# Changing a nanobody against glutaminyl-tRNA synthetase

The target was glutaminyl-tRNA synthetase from Bacteroidota, possibly a single domain: MKQLLLIFSLALAGTASAQQKVAPDSLRTVEAACGQCRFGLPGKGCDLAVRFGGKAYFVDGTSIDKHGDAHAADGFCKAVRQARVKGSVVDGRFKATHFEVLPAVKKS

The starting nanobody, numbered sequentially rather than by antibody convention: EVQLVESGGGLVQPGRSLTLSCAASGFSSSPDFMGWYRQAPGKQRELVAAIYKDEIEYADSVKGRFTISRDNAKNSIYLQMNSLRPEDTALYYCAADDPSKGELYWGQGTQVTVSS

Predicted structure:
């Protein structure tokens, strides 16, 4: 009587690193403005950026001029606005798939 | 006239709870956006929690501790703050839009202080 069972146990610890790939993102309320003018981002000009979590990112997928007159008193060159956005940070830029600017704050 | 009136702030010990209220009045239409923001001394204002139509959002720093709710008939929102920490100390502001006017309004704020 001989009983020899060789059991190969392959323990696969599949801890895939969380990638910065598209996850199901909810719409989020963030600050939006000219990145260079309002958020201290590098470079010249007035390019659309968002700020959340204490960090600012230039935006791809839309542009500052698509959201009204940037040079108006409530425009992105002059003011920080609230915006509803969807997207993800890729290579230090916010890749927007949705970008909706909330109303400007009423001046007194 | 449009008004946002916050209430319920105060001094509490760490680990305790507070409920903030924000009553909106004088709006021409019901808000699409109602939210709570906070600003601590020397820091930038940050969103804490918001309701946009049917969607609720929380800042990561308050998830699982704070709960936002809304009474649509009164155009009011509430913020239940549980397990308060010293870093929750701030002036808390209510904000809401009037969609018919295309304007966003802010309240005067209510102070929350969490200290031993």
């Amino acid at each position: 009587m001989k009983q020899l069972l060789l059991i190969f146990s392959l323990a696969l610890a599949g801890t895939a690193s969380a990638q910065q790939k598209v996850a199901p993102d909810s719409l989020r309320t963030v600050e939006a403005a000219c990145g260079q003018c309002r958020f201290g981002l590098p470079g010249k000009g007035c390019d659309l950026a968002v700020r959340f979590g204490g960090k600012a990112y230039f935006v791809d997928g839309t542009s500052i001029d698509k959201h009204g007159d940037a040079h108006a008193a409530d425009g992105f060159c002059k003011a920080v606005r609230q915006a509803r956005v969807k997207g993800s940070v890729v290579d230090g830029r916010f890749k927007a798939t949705h970008f909706e600017v909330l109303p400007a704050v009423k001046k007194s | 006239e449009v008004q946002l009136v916050e209430s319920g702030g105060g001094l509490v010990q760490p680990g305790r709870s507070l409920t903030l209220s924000c009553a909106a009045s004088g709006f021409s239409s019901s808000p699409d956006f109602m939210g709570w923001y906070r600003q601590a001394p020397g820091k930038q204002r940050e969103l804490v929690a918001a309701i946009y139509k049917d969607e609720i959002e929380y800042a990561d720093s308050v998830k699982g501790r704070f709960t936002i709710s809304r009474d649509n008939a009164k155009n009011s929102i509430y913020l239940q703050m549980n397990s308060l920490r010293p870093e929750d100390t701030a002036l808390y502001y209510c904000a809401a839009d009037d969609p018919s006017k295309g304007e966003l309004y802010w309240g005067q704020g209510t102070q929350v202080t969490v200290s031993s």

All structures and binding outcomes here were predicted by computer, not measured.

## Trial 1: Y52T and E57G

Y52T with E57G ranked far lower than the starting design, the first reference. In the binder's CDR2, Tyr52 had rested against target Arg84 and hydrogen-bonded to Glu100. Binder Glu57 had touched target Arg28, hydrogen-bonded to Thr29 and formed a salt bridge with Arg84. The variant could not be placed reliably, but the smaller residues probably fell short of these partners.

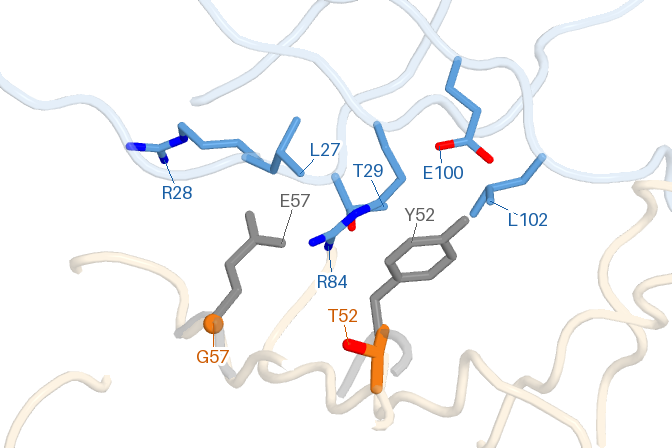
Y52T and E57G overlaid on the reference pose near target Thr29, Arg84 and Glu100, with old side chains gray, new ones orange and target residues blue. Only one of the repeated predictions is pictured each time, with dashes for its possible hydrogen bonds; the text goes by what most predictions agree on, which may be fewer bonds.

## Trial 2: Y52R and D97E

Y52R and D97E were expected to hurt binding greatly. Binder Tyr52 had lain against target Arg84, and binder Asp97 against target Pro103. No dependable pose emerged. Repulsion between the new arginine and Arg84 was plausible, though neither change was tested alone.

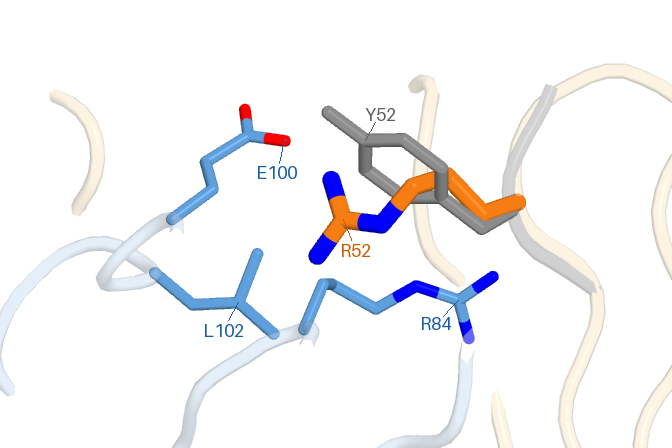
Y52R overlaid near target Arg84, Glu100 and Leu102.

## Trial 3: S30N, F33Y and E103K

The calculation strongly disfavored S30N, F33Y and E103K together. Binder Ser30 had no steady partner, Phe33 had touched target Thr29 and Leu102, and binder Glu103 had met target Lys106. The new contacts were uncertain, but E103K may have put two positive charges side by side.

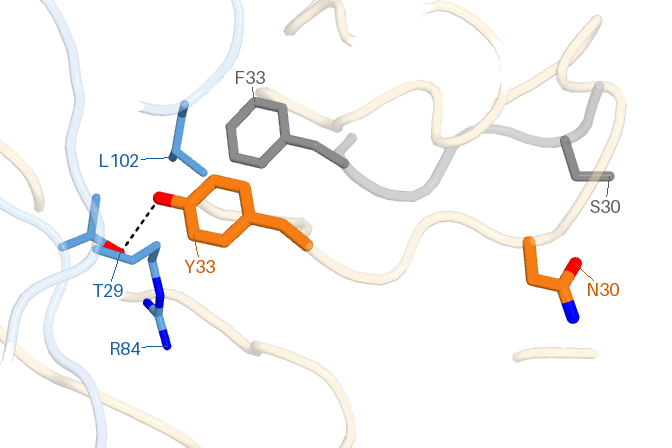
F33Y and S30N with target Thr29, Arg84 and Leu102.

## Trial 4: P31I, E55D and E103K

With P31I, E55D and E103K, the nanobody was expected to be a much weaker binder. Its Pro31 had made no lasting contact, while Glu55 had formed a salt bridge with target Arg84. The pose was unresolved; aspartate's shorter reach and the charge reversal at 103 were both possible causes.

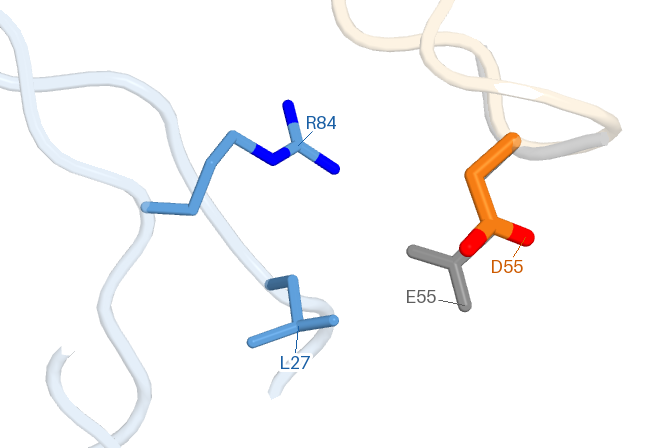
E55D overlaid near target Leu27 and Arg84.

## Trial 5: E57I, G102F and Y105E

E57I, G102F and Y105E were predicted to destabilize the complex severely. Binder Gly102 had grazed target Pro103 and Ala104, and binder Tyr105 had leaned on target Lys106. Isoleucine could not supply the polar side-chain bonds of binder Glu57, but with three changes and no trustworthy pose, the cause stayed open.

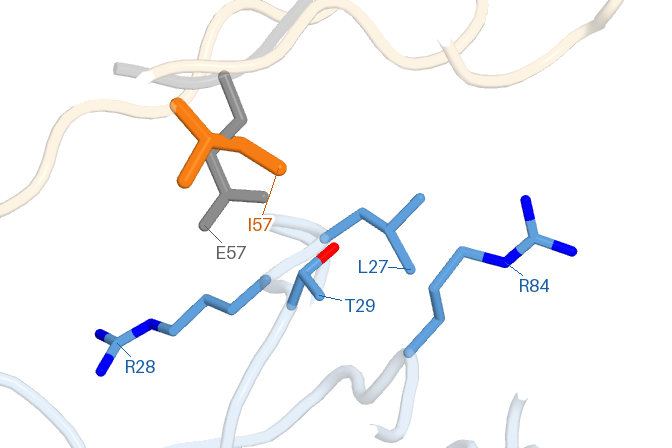
E57I with target Arg28, Thr29 and Arg84.

## Trial 6: G102N

G102N ranked higher and became the reference. Where glycine had only brushed the target, the CDR3 asparagine settled against target Pro103. The added surface contact apparently outweighed the loss of a hydrogen bond between binder Gln44 and target Arg51.

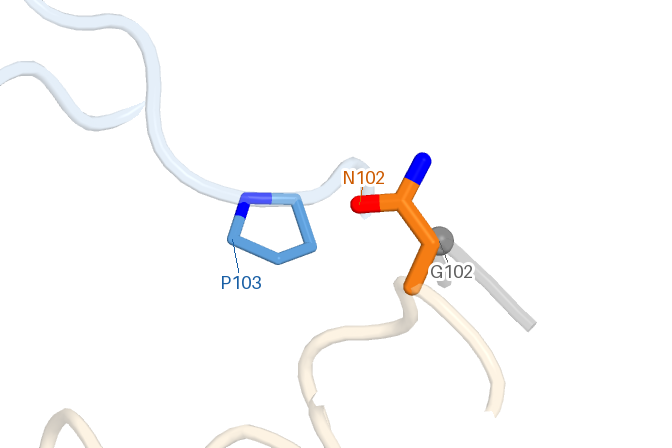
G102N beside target Pro103.

## Trial 7: F33R

F33R was expected to hurt binding badly. The CDR1 phenylalanine had sat against target Thr29 and Leu102, whereas the arginine variant found no convincing placement. A charged group probably suited this largely nonpolar patch poorly.

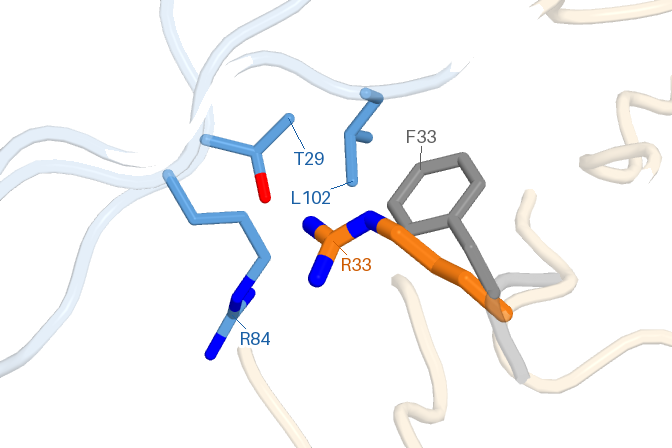
F33R overlaid near target Thr29, Arg84 and Leu102.

## Trial 8: E57W

E57W was heavily disfavored by the calculation. The new contacts could not be established, but a bulky indole presumably could not replace the carboxylate's bonds to target Thr29 and Arg84. This single change showed that binder position 57 mattered in itself.

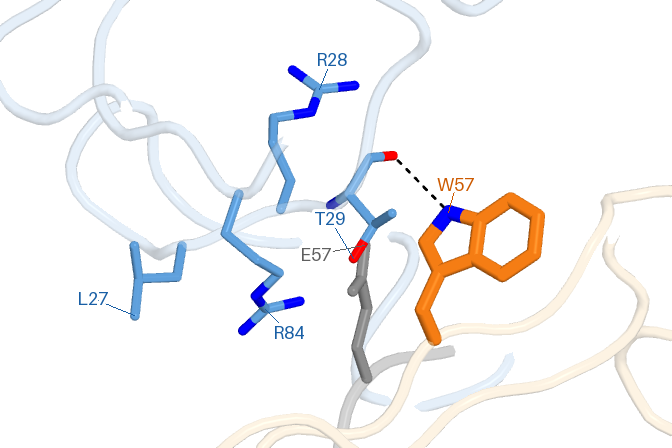
E57W with target Arg28, Thr29 and Arg84.

## Trial 9: F33V

F33V ranked far below the reference. Although no reliable structure resulted, valine was probably too short to span target Thr29 and Leu102 as the ring had. Hydrophobic character alone seemed insufficient.

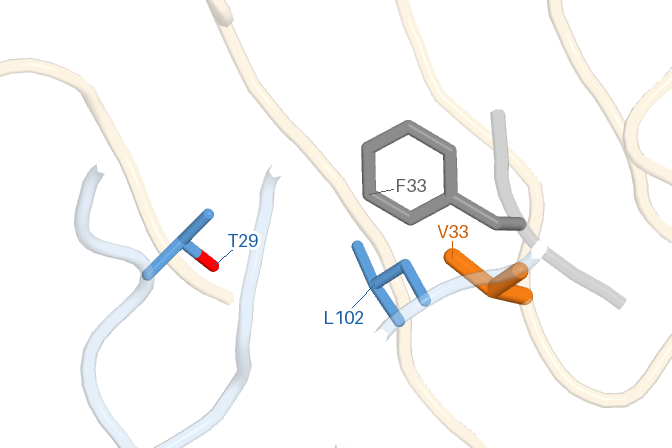
F33V beside target Thr29 and Leu102.

## Trial 10: L104H

L104H was predicted to destabilize the complex greatly. In CDR3, Leu104 had nestled against target Pro103 and Val105, with backbone hydrogen bonds to Ala104 and Lys106. Histidine left the pose uncertain, perhaps because its polar ring matched those nonpolar side chains poorly.

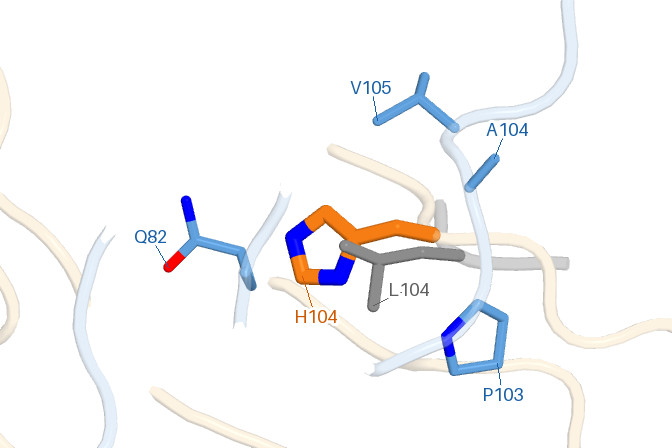
L104H overlaid near target Pro103, Ala104 and Val105.

## Trial 11: F33Y and K101E

F33Y with K101E was expected to give a weaker binder. Binder Tyr33 still touched target Thr29 and Leu102, and binder position 101 had no steady partner before or after. The contacts did not explain the decline.

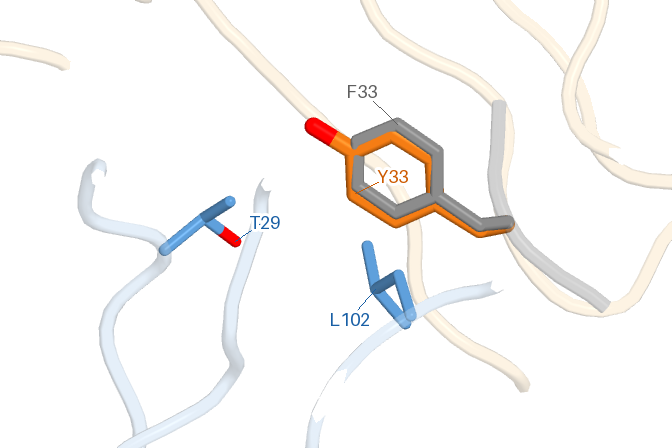
F33Y beside target Thr29 and Leu102.

## Trial 12: F33Y and Y105E

Pairing F33Y with Y105E ranked far lower. The complex was now poorly defined, although binder Tyr33 had kept its contacts in the previous trial. That cast suspicion on Y105E: target Lys106 may have been better served by a ring along its side chain than by an opposite charge.

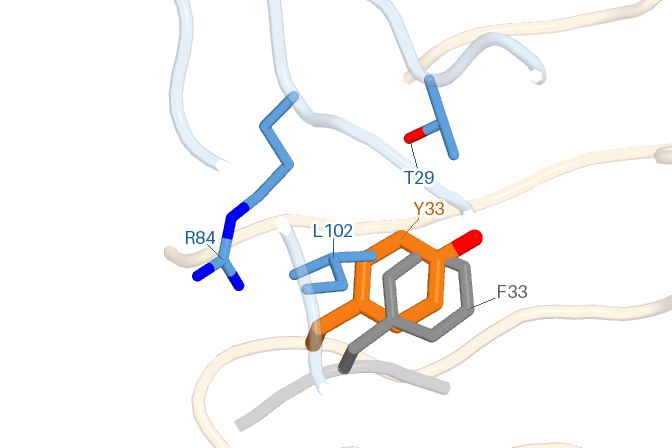
F33Y with target Thr29, Arg84 and Leu102.

## Trial 13: D98E and N102G

The calculation disfavored D98E with N102G. Binder position 98 made no stable contact in either form, while the restored Gly102 merely skimmed target Pro103 and Ala104. Losing the asparagine's packing was the likelier cause, consistent with trial 6.

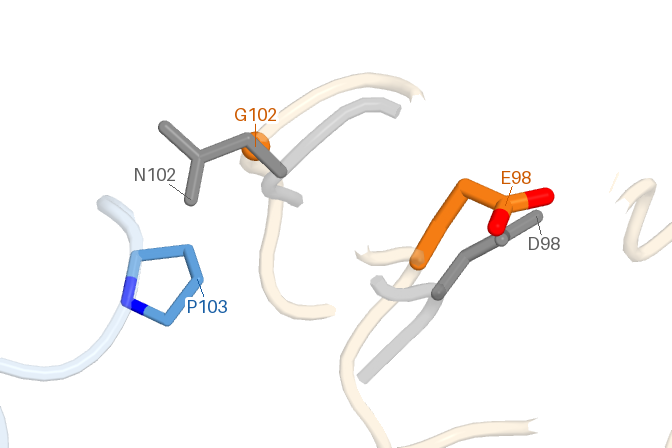
N102G and D98E with target Pro103.

## Trial 14: E55W, E103L and L104Y

E55W, E103L and L104Y together were expected to hurt binding severely. The replaced binder residues had engaged target Arg84, Lys106 and the Pro103/Val105 patch, respectively. Without a credible new pose, their effects could not be separated.

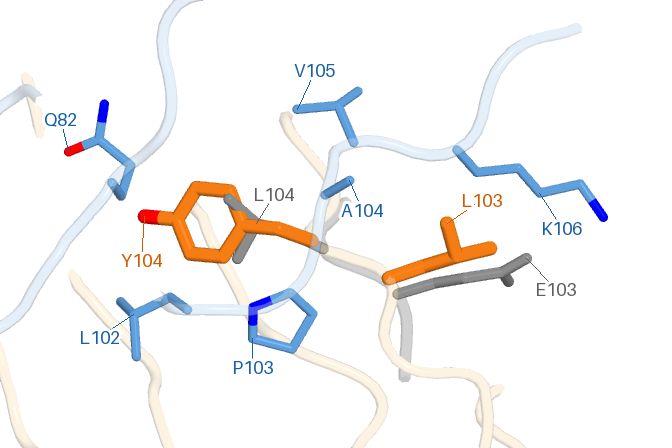
L104Y and E103L overlaid near target Pro103, Val105 and Lys106.

## Trial 15: D54E and E55W

D54E with E55W was predicted to stabilize the complex, and both joined the reference. Binder position 55 gave up its salt bridge with target Arg84, and the tryptophan lay against target Lys21 through Pro24, plus Leu27. Binder position 54, previously without a steady partner, formed a backbone hydrogen bond with target Lys21. So did binder Ile56, which also touched target Gln20, while binder Leu47 regained contact with target Thr29.

The broad indole may have helped hold this target loop alongside CDR2, though neither change was isolated. The result also suggested that E55W alone had not caused the drop in trial 14.

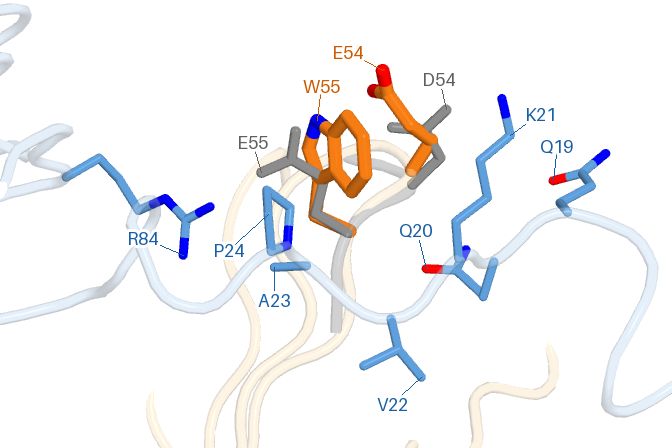
E55W and D54E near target Gln19 through Pro24 and Arg84, with the old binder overlaid on the new pose.

## Trial 16: D32N, K101E and L104F

The variant with D32N, K101E and L104F was expected to be a stronger binder and became the reference. Binder Phe104 kept leucine's packing and backbone bonds and also reached target Gln82, although binder Leu47 lost its contact with target Thr29. Binder positions 32 and 101 still lacked steady partners, making the larger ring the likeliest, but unproven, contributor.

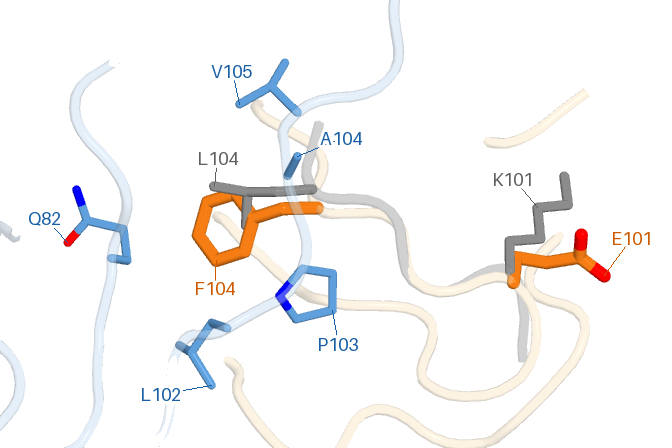
L104F and K101E with target Gln82, Pro103 and Val105.

## Trial 17: W55E, E103L and F104L

W55E, E103L and F104L ranked far lower. Binder Glu55 recovered its salt bridge with target Arg84, but the tryptophan's packing vanished, along with the neighboring contacts to target Gln20 and Lys21. Binder Leu104 no longer reached target Gln82 or Pro103. Binder Leu103 still touched target Lys106, and binder Tyr52 gained target Leu102, which apparently did not compensate.

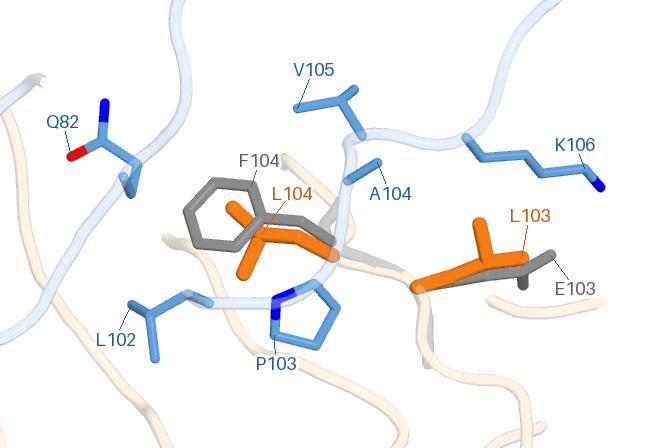
F104L and E103L with target Gln82, Pro103 and Lys106.

## Trial 18: I51D

I51D was strongly disfavored by the calculation. Binder Ile51 had rested against target Gln20, and the variant had no well-defined placement. A charged aspartate may have cost that packing or unsettled CDR2 itself.

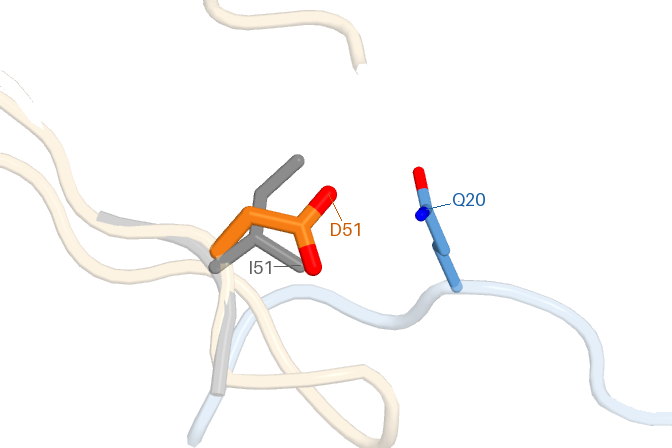
I51D overlaid near target Gln20.

## Trial 19: I56D, E57L and F104Y

I56D, E57L and F104Y were predicted to destabilize the complex sharply. They altered the binder's contact points with the target's Gln20 loop, Thr29/Arg84 pair and Pro103/Val105 patch, respectively, and left no reliable pose. Losing binder Glu57 fitted earlier declines, but the new aspartate or tyrosine hydroxyl could also have contributed.

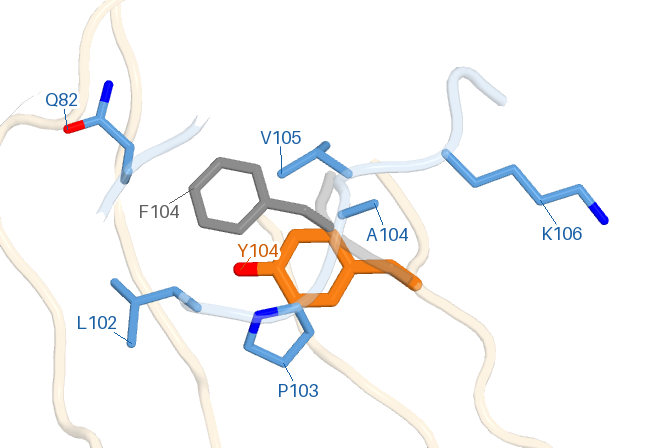
F104Y with target Gln82, Pro103 and Val105.

## The final design

The best design came from trial 16. It carried D32N, D54E, E55W, K101E, G102N and L104F, and ranked far higher than the start.

Its sequence: EVQLVESGGGLVQPGRSLTLSCAASGFSSSPNFMGWYRQAPGKQRELVAAIYKEWIEYADSVKGRFTISRDNAKNSIYLQMNSLRPEDTALYYCAADDPSENEFYWGQGTQVTVSS

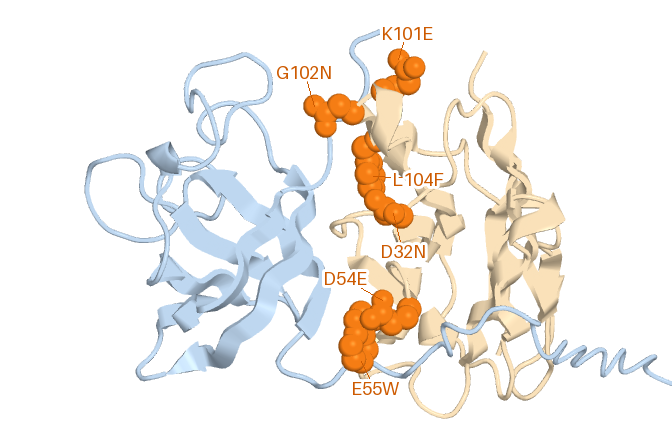
The final complex, with the target pale blue, the binder pale orange and changed side chains as orange spheres.

## What this target wanted from a binder

In the binder's CDR2, the predictions favored Glu57 for polar bonds to target Thr29 and Arg84, with binder Tyr52 bridging target Arg84 and Glu100. They also favored a broad aromatic at binder position 55, accompanied by Glu54 and nonpolar Ile51 and Ile56, giving packing and backbone pairing along target Gln20 to Pro24.

In CDR1, Phe33 was preferred against target Thr29 and Leu102. In CDR3, the favored set was Asn102, Phe104 and Tyr105, lying along target Pro103 to Lys106, with position 104 supplying both a hydrophobic ring and backbone hydrogen bonds.

Single changes to the binder argued against a positive or small side chain at 33, aspartate at 51, tryptophan at 57 and histidine at 104. Replacing Tyr52, or introducing Tyr33, Lys103, Tyr104 or Glu105, was disfavored only alongside other changes, so the predicted case for avoiding those was less certain.